Antibody substitutions against an HTH LytTR-type domain-containing protein

The target was an HTH LytTR-type domain-containing protein from Bacteroidota, or possibly one domain of it: MTTDLALEYIRGRACELCYGKEYTIRFRHFVLQPHESRMIDGHNQFFILVEPYCLIRVESATAIFDLSEDKANELEYEHRGTIVLLNQSVFLNHARFIQVIPKICTPCP

The starting binder was an antibody Fv with a heavy and a light variable domain: VH: EVKLVESGGGLVKPGGSLKLSCTASGITFNKYYMSWVRQIPEKRLEWVASINRDGHAYYPDSVKGRFTISRDNVRNILYLQMSSLRSEDTALYYCARDLILDYWGQGTLVTVSS VL: DIVMTQAAFSNPVTLGTSASISCRSTKSVMDSNGDNYLYWYLQKPGQSPQLLIYQASNRFSGVPDRFSSSGSGTDFTLRISRVEAEDVGVYYCAQLYQLPLTFGGGTKLEIK

Predicted complex (target, then binder):
């Protein structure tokens, strides 16, 4: 997902999740050594994968992003809860996210 | 309240197999990774397996190829199929919620002995 | 694999005094954003482990404020102020930075 599309998506998604306009966004960048796996704690918030690199797998309990699969349905950008990053390449690699942190759950007008 | 209850432990000969079960209640089971962790008689904790909702599983090298984690999201049951058991697999096996292991069951004892 | 190291015993403590438990990892468990993926668990006698501290410094739900944790990268310390009889047990650190997840050998807290 491009950064511009992600920002638009977040505004709509925050309304769906009862965040309203009471949330903070932060840009996050992870650097991964070859074949390295990492964990992200995404509880009580969500992460949107942006500008994805090749050979990065992003997985949470309920969502997967993996371009190396021949399955079109593994292209989920929104991740929540415990998240696992995997660098599937033999090179240094990157994963970039927009982190969305709610302040208060309020209904959207 | 979160409640995790393991079962299926017992005495097994080396090379044998066992299937452990964990019944979960008080959670939305399919929203979490689920994990098995074992406690070896020398009191060391060792992570054994984790699985996401869709069946993607992770294992350490010590059990990879011998153990299979699986889940039934309709019945809220986590499984661990153990095969080619060795004496060093003797441990108390815990079911735990998520990869952060925030809730644990009481454990079920597996003894591998001649 | 990241190896986690703890001393097997803390010095026995008098009720109401402070205790400290150390944990060291062979590799930094701090990510590129500065978050430390170091977790503390307590196993009381006859019980299963319970989560005390997540991400190096945050108390899990229901954990008293006399438990605190500090450290960064490879060196971490759990502190228990005003030790109570219910604090007896084995304290494990764990790194949840990368797979495989790994635990320290545990440190037994004893009351004088």
């Amino acid at each position: 997902m491009t950064t511009d599309l992600a920002l638009e998506y977040i505004r709509g998604r925050a309304c769906e999740l009862c965040y309203g306009k009471e949330y903070t966004i932060r840009f996050r960048h992870f650097v991964l050594q070859p074949h390295e796996s990492r964990m992200i704690d995404g509880h009580n918030q969500f992460f949107i994968l942006v500008e994805p690199y090749c050979l990065i797998r992003v997985e949470s309990a309920t969502a997967i992003f993996d371009l190396s699969e021949d399955k079109a349905n593994e292209l989920e950008y929104e991740h929540r809860g415990t998240i696992v990053l995997l660098n599937q390449s033999v090179f240094l690699n990157h994963a970039r996210f927009i982190q969305v942190i709610p302040k208060i759950c309020t209904p959207c007008p | 309240e979160v409640k995790l209850v393991e079962s299926g432990g017992g005495l097994v000969k080396p090379g044998g197999s066992l299937k452990l079960s964990c019944t979960a209640s008080g959670i939305t089971f399919n929203k979490y990774y689920m994990s098995w962790v074992r406690q070896i008689p020398e009191k060391r904790l060792e992570w054994v397996a984790s699985i996401n909702r869709d069946g993607h599983a992770y294992y350490p090298d010590s059990v990879k190829g011998r153990f299979t984690i699986s889940r039934d999201n309709v019945r809220n049951i986590l499984y661990l199929q153990m095969s080619s058991l060795r004496s060093e697999d003797t441990a108390l096996y815990y079911c735990a919620r998520d990869l952060i292991l925030d809730y644990w069951g009481q454990g079920t004892l597996v003894t591998v002995s001649s | 694999d990241i190896v986690m190291t703890q001393a097997a015993f803390s010095n026995p403590v008098t009720l109401g005094t402070s205790a400290s438990i150390s944990c060291r990892s062979t590799k930094s468990v701090m990510d590129s954003n500065g978050d430390n993926y170091l977790y503390w668990y307590l196993q009381k006698p006859g019980q299963s482990p319970q989560l005390l501290i997540y991400q190096a410094s945050n108390r899990f739900s229901g954990v008293p404020d006399r438990f605190s944790s500090s450290g960064s990268g490879t060196d971490f310390t759990l502190r228990i102020s005003r030790v109570e009889a219910e604090d007896v047990g084995v304290y494990y650190c764990a790194q949840l930075y990368q797979l495989p997840l790994t635990f320290g050998g545990g440190t037994k807290l004893e009351i004088k």

The site lay mostly on the target's strands. The heavy chain met the stretch from Arg57 to Ile64, including a short loop, along with His43 and Thr82. The light chain faced Arg28, His29 and the strand from Glu36 to Asp41, and both chains touched Met39. Below, antibody residues are labelled heavy or light, and unlabelled residues belong to the target. Numbering runs sequentially along each chain and follows no antibody scheme.

All structures and binding effects here were computed, and none was measured. Each variant was built on the best design up to that point, called the working design, and compared with it.

Variant 1. Heavy R53A with light N33D came out ahead in the prediction. Light Asn33 had only rested against Arg28, whereas aspartate added a salt bridge to it and a hydrogen bond to the His29 backbone. Light Asp31 also paired with Arg28. Heavy Ala53 gave up the arginine's contacts with Thr62 but kept the backbone hydrogen bond to Ala61, which needs no long side chain. Placing an acid beside an arginine plausibly helped, though neither substitution was tested alone. Both entered the working design.

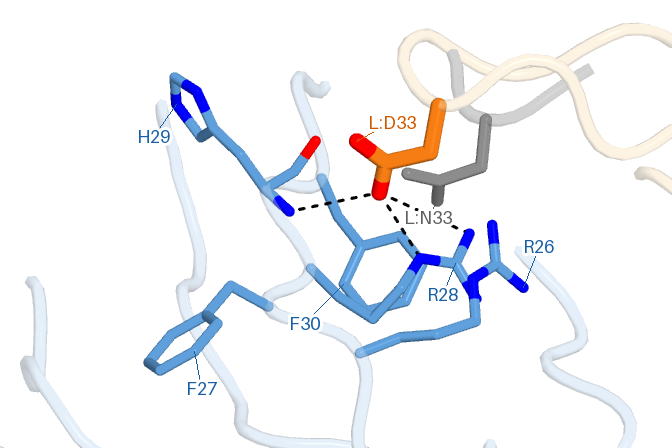
Light N33D beside Arg26, Arg28 and His29, with the old side chain in gray, the new one in orange and target residues in blue. Throughout, dashed lines are the polar contacts of just the one model drawn; some don't hold up in repeat predictions, and the text doesn't count them.

Variant 2. Heavy Y33T with light Y97D was strongly disfavored by the calculation. Heavy Tyr33 had hydrogen-bonded to Glu59 and the Ser60 backbone while lying against both residues, Ala61 and Thr82. Light Tyr97 had leaned on Arg38 and paired its backbone with that of Met39. With both rings replaced by short side chains, the antibody could not be placed reliably on the target, so there were no new contacts to interpret. The pair was dropped.

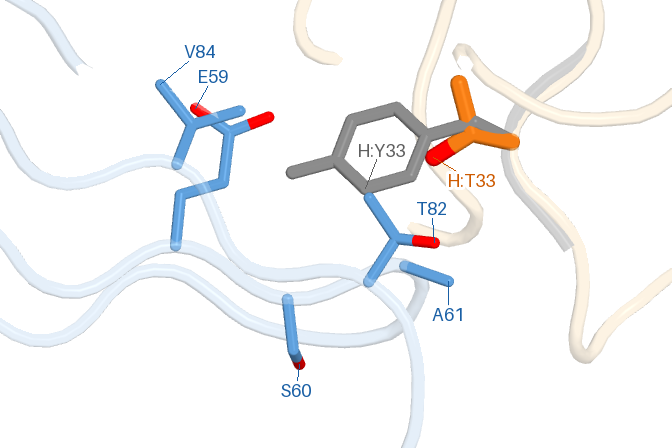
Heavy Y33T near Glu59, Ala61 and Thr82, with the variant overlaid on the earlier design's pose.

Variant 3. Heavy H56I left predicted binding about where it was. The histidine had hydrogen-bonded to Glu59 and touched Ile64, and isoleucine kept only a nonpolar contact with Glu59. Elsewhere, some hydrogen bonds formed and others broke. The histidine's own bond therefore seemed dispensable, but with nothing gained, the working design stayed the same.

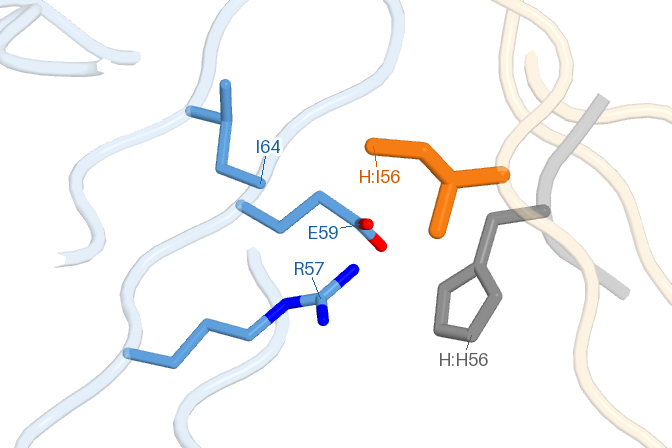
Heavy H56I among Arg57, Glu59 and Ile64.

Variant 4. Heavy Y33V/D98Q was a much poorer predicted binder. Valine has neither the reach nor the hydroxyl of heavy Tyr33, while glutamine removed the charge from heavy Asp98, a hydrogen-bond partner of Thr82. Again no dependable complex emerged. Suspicion fell on the tyrosine, which variant 2 had also lost, although the second substitution could have contributed. Neither was kept.

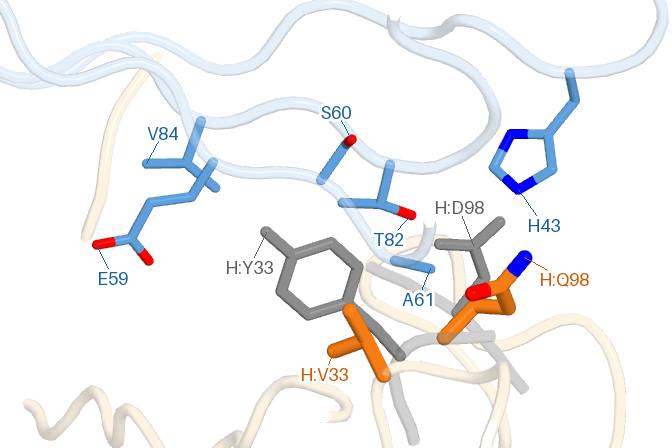
Heavy Y33V/D98Q with His43, Glu59, Ala61 and Thr82.

Variant 5. With light K27A/Y97T, the modelled interaction got far weaker. Light Lys27 had no consistent partner in the working design, and alanine found none either. Light Thr97 preserved the backbone pairing with Met39 but lost the tyrosine's contacts with Arg38. An aromatic ring can lie along an arginine in a way that threonine cannot, making this the likelier, though unproven, cause. The variant was set aside.

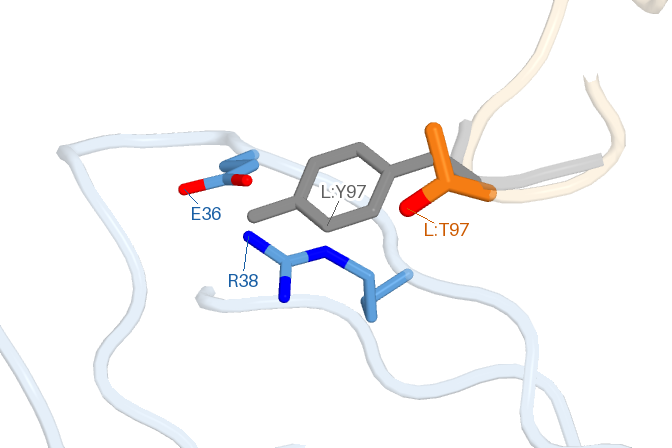
Light Y97T next to Glu36 and Arg38.

Variant 6. Heavy Y33E/H56Y fell well behind in the prediction. Heavy Glu33 brought a negative charge close to Glu59 and, of the tyrosine's contacts, retained only the one with Ala61. Heavy Tyr56 lay against Arg57 and Glu59 without the histidine's hydrogen bond. Since variant 3 had tolerated losing that bond, repulsion and lost packing at heavy position 33 offered the more plausible explanation. The working design was unchanged.

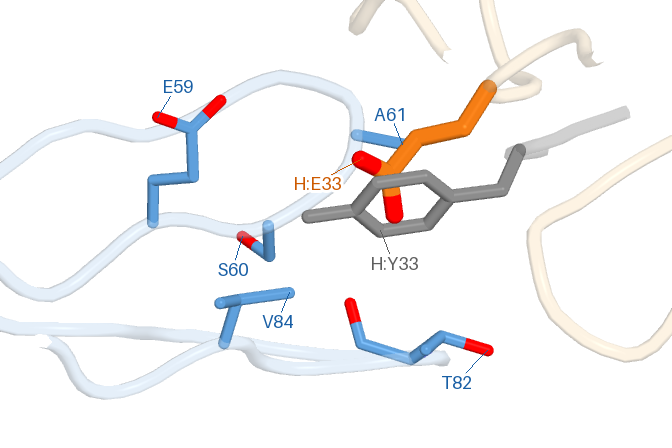
Heavy Y33E facing Glu59, Ser60, Ala61 and Thr82.

Variant 7. Light Y39R/Y97K was expected to reduce affinity. Light Arg39 turned a hydrogen bond with Asp41 into a salt bridge, but light Lys97, while still touching Arg38, set one positive charge beside another. Heavy Tyr33 and heavy His56 also lost their hydrogen bonds to Glu59. The new ion pair apparently could not offset these costs, and both substitutions were discarded.

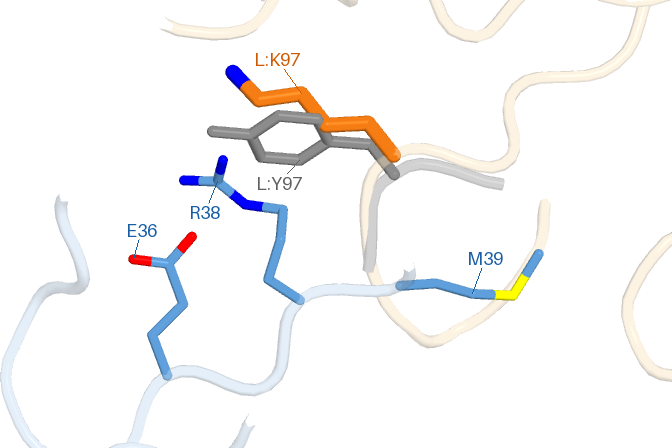
Light Y97K with Glu36, Arg38 and Met39.

Variant 8. Light Y97W made little difference to the calculated interaction. Tryptophan stayed against Arg38 and maintained the backbone pairing with Met39, although a hydrogen bond to Arg38 disappeared. This suggested that an aromatic surface mattered more here than tyrosine in particular. The working design kept its tyrosine.

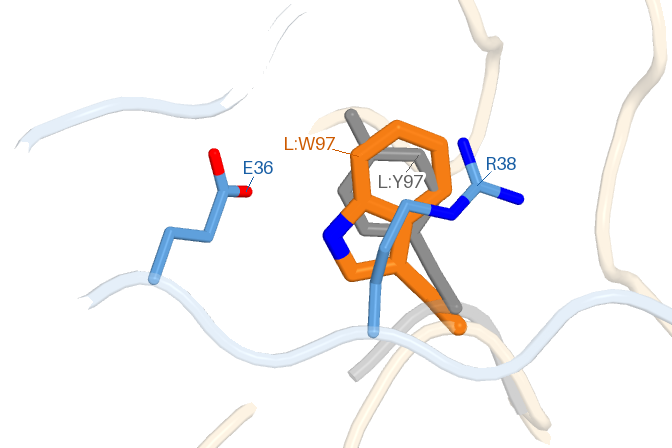
Light Y97W alongside Glu36 and Arg38.

Variant 9. Light Q55W was expected to reduce affinity sharply. Tryptophan touched Asp41 just as glutamine had, but light Tyr37 lost its hydrogen bond to the Asp41 backbone and heavy Ile100 came away from His43. The bulky ring may have crowded this polar spot and displaced its neighbors, though the contacts only partly explained so large a drop. Glutamine stayed.

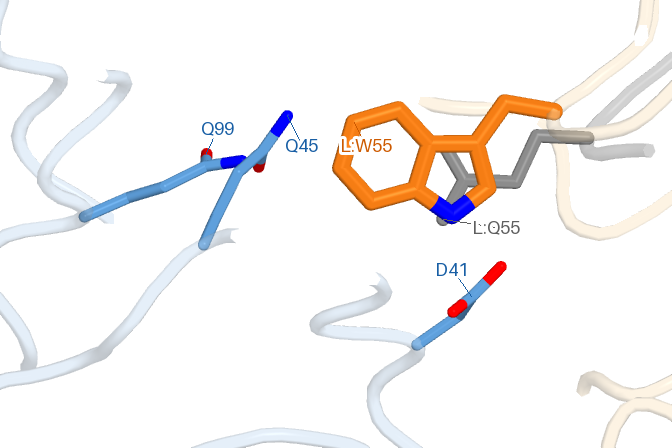
Light Q55W near the target's Asp41, Gln45 and Gln99.

Variant 10. Heavy L99M made the modelled interaction stronger. Methionine touched the same residues as leucine, Met39 and Thr82, and its flexible, unbranched chain may have fitted that surface better. Heavy Tyr58 also reached Val84, while hydrogen bonds elsewhere shifted in both directions. The contacts gave no clear cause, but the gain came from this substitution alone, and it was carried forward.

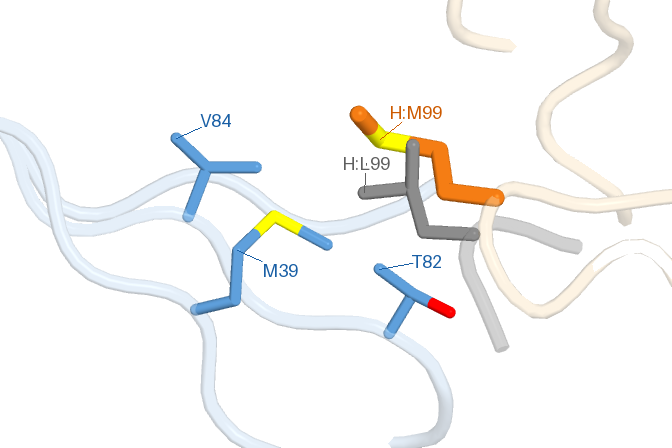
Heavy L99M with Met39, Thr82 and Val84.

Variant 11. Heavy A53W with light L96M came out behind in the prediction. Heavy Trp53 spread over Ala61, Ala63 and Ile64 and hydrogen-bonded to the Ser60 backbone, but the alanine's backbone bond to Ala61 was gone. Heavy His56 also lost a hydrogen bond it had been making to Arg57. Light position 96 only grazed Met39, with either side chain. The large ring may have bought its extra contact by shifting the heavy loop, and neither substitution was adopted.

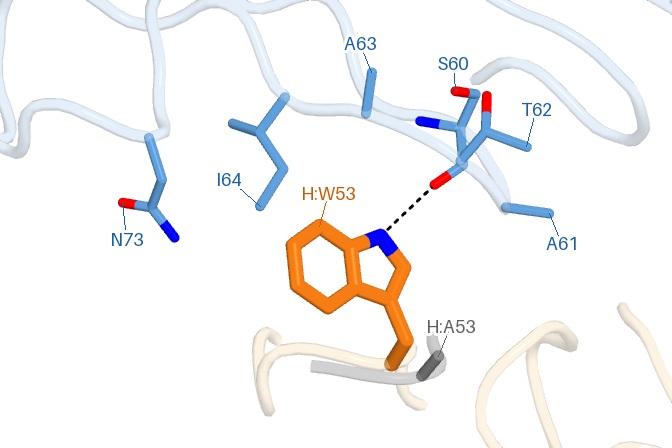
Heavy A53W beside the target segment from Ser60 to Ile64.

Variant 12. Heavy D54L/H56S was favored by the calculation. Heavy Asp54 had hardly reached the target, whereas leucine settled against Thr62, Ala63 and Ile64, a largely nonpolar patch better suited to it than to a charge. Heavy Ser56 kept the hydrogen bond to Arg57 and added one to Glu59, while the light chain gained one polar contact and lost a few. Either substitution could have driven the improvement, and both joined the working design.

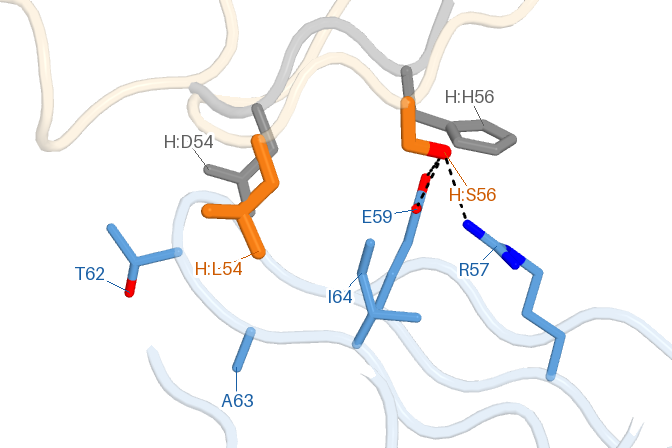
Heavy D54L/H56S with Arg57, Glu59, Thr62, Ala63 and Ile64.

Variant 13. Light D31Q/L101V came out roughly level in the prediction. Light Gln31 traded the aspartate's salt bridge with Arg28 for hydrogen bonds to Arg38 and the Met39 backbone. The shorter light Val101 drew back from Met39, while light Leu96 came into fuller contact with it. These exchanges seemed to balance, and the working design stood.

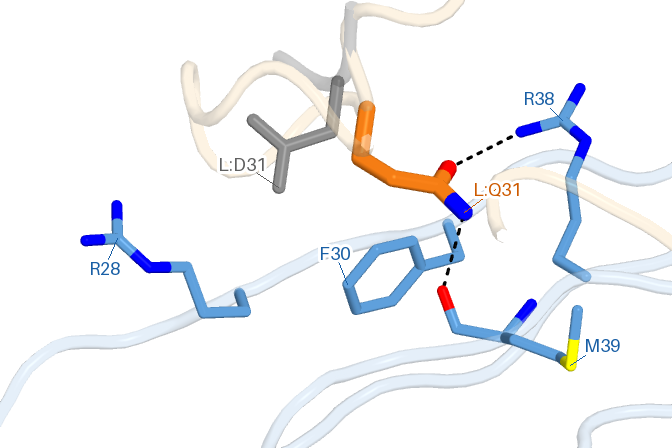
Light D31Q among Arg28, Arg38 and Met39.

Variant 14. Light L99Y gave a poorer predicted binder. Light Leu99 had nestled against Ser37 and Met39, with its backbone hydrogen-bonded to Ser37. Tyrosine still touched Ser37 but lost both that bond and the Met39 contact, and a salt bridge between light Lys27 and Glu36 broke. New hydrogen bonds to Arg26 and His29 did not appear to compensate, so leucine remained.

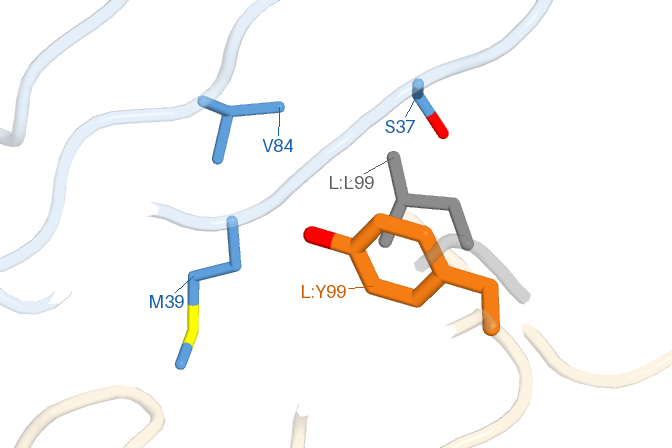
Light L99Y near Ser37, Met39 and Val84.

Variant 15. Light Y39F/L99F weakened the modelled interaction. Light Tyr39 had by now only brushed Asp41, and phenylalanine made no lasting contact. Light Phe99 reached Met39 and Val84 but left Ser37, and light Tyr37 lost its hold on Asp41. As in variant 14, a ring at light position 99 came with loss of the Ser37 hydrogen bond and the Glu36 salt bridge, suggesting that leucine's shape fitted better. The pair was not retained.

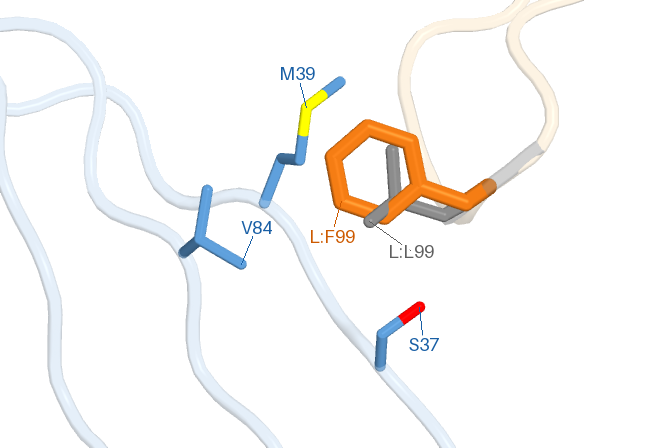
Light L99F with Ser37, Met39 and Val84.

The best design overall was variant 12, carrying heavy R53A/D54L/H56S/L99M and light N33D. It had a confidently modelled interface and was a far better predicted binder than the starting antibody.

Its sequence was: VH: EVKLVESGGGLVKPGGSLKLSCTASGITFNKYYMSWVRQIPEKRLEWVASINALGSAYYPDSVKGRFTISRDNVRNILYLQMSSLRSEDTALYYCARDMILDYWGQGTLVTVSS VL: DIVMTQAAFSNPVTLGTSASISCRSTKSVMDSDGDNYLYWYLQKPGQSPQLLIYQASNRFSGVPDRFSSSGSGTDFTLRISRVEAEDVGVYYCAQLYQLPLTFGGGTKLEIK

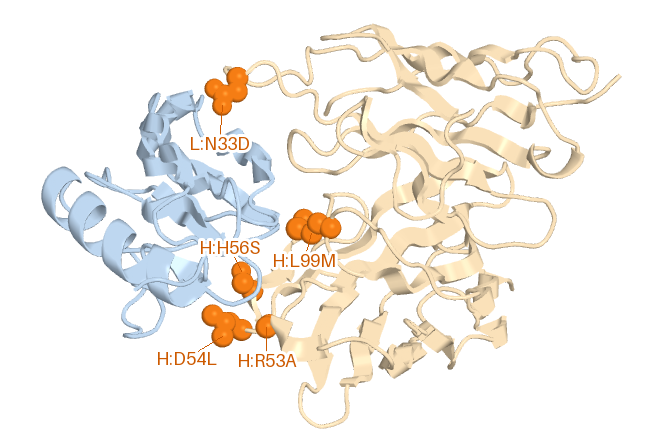
The final complex, with the target in pale blue, the antibody in pale orange and the side chains that differ from the start as orange spheres.

Taken together, the predictions favored an aromatic residue on each chain: heavy Tyr33 across Glu59, Ser60, Ala61 and Thr82, and tyrosine or tryptophan at light 97 against Arg38. Every variant lacking either ring fared worse, though each also carried a second substitution. The calculations favored flexible or aliphatic side chains on the surface around Met39, with methionine at heavy 99 and leucine at light 99. As parts of paired changes, they also favored a small residue at heavy 53, leucine at heavy 54 against Ala63 and Ile64, serine at heavy 56 between Arg57 and Glu59, and aspartate at light 33 facing Arg26 and Arg28.

The features to avoid, by the same predictions, were an acid beside Glu59, a base beside Arg38, and large rings at light 55, light 99 and probably heavy 53. Added bulk tended to be disfavored where it cost a backbone hydrogen bond, as at Ser37, Asp41 and Ala61.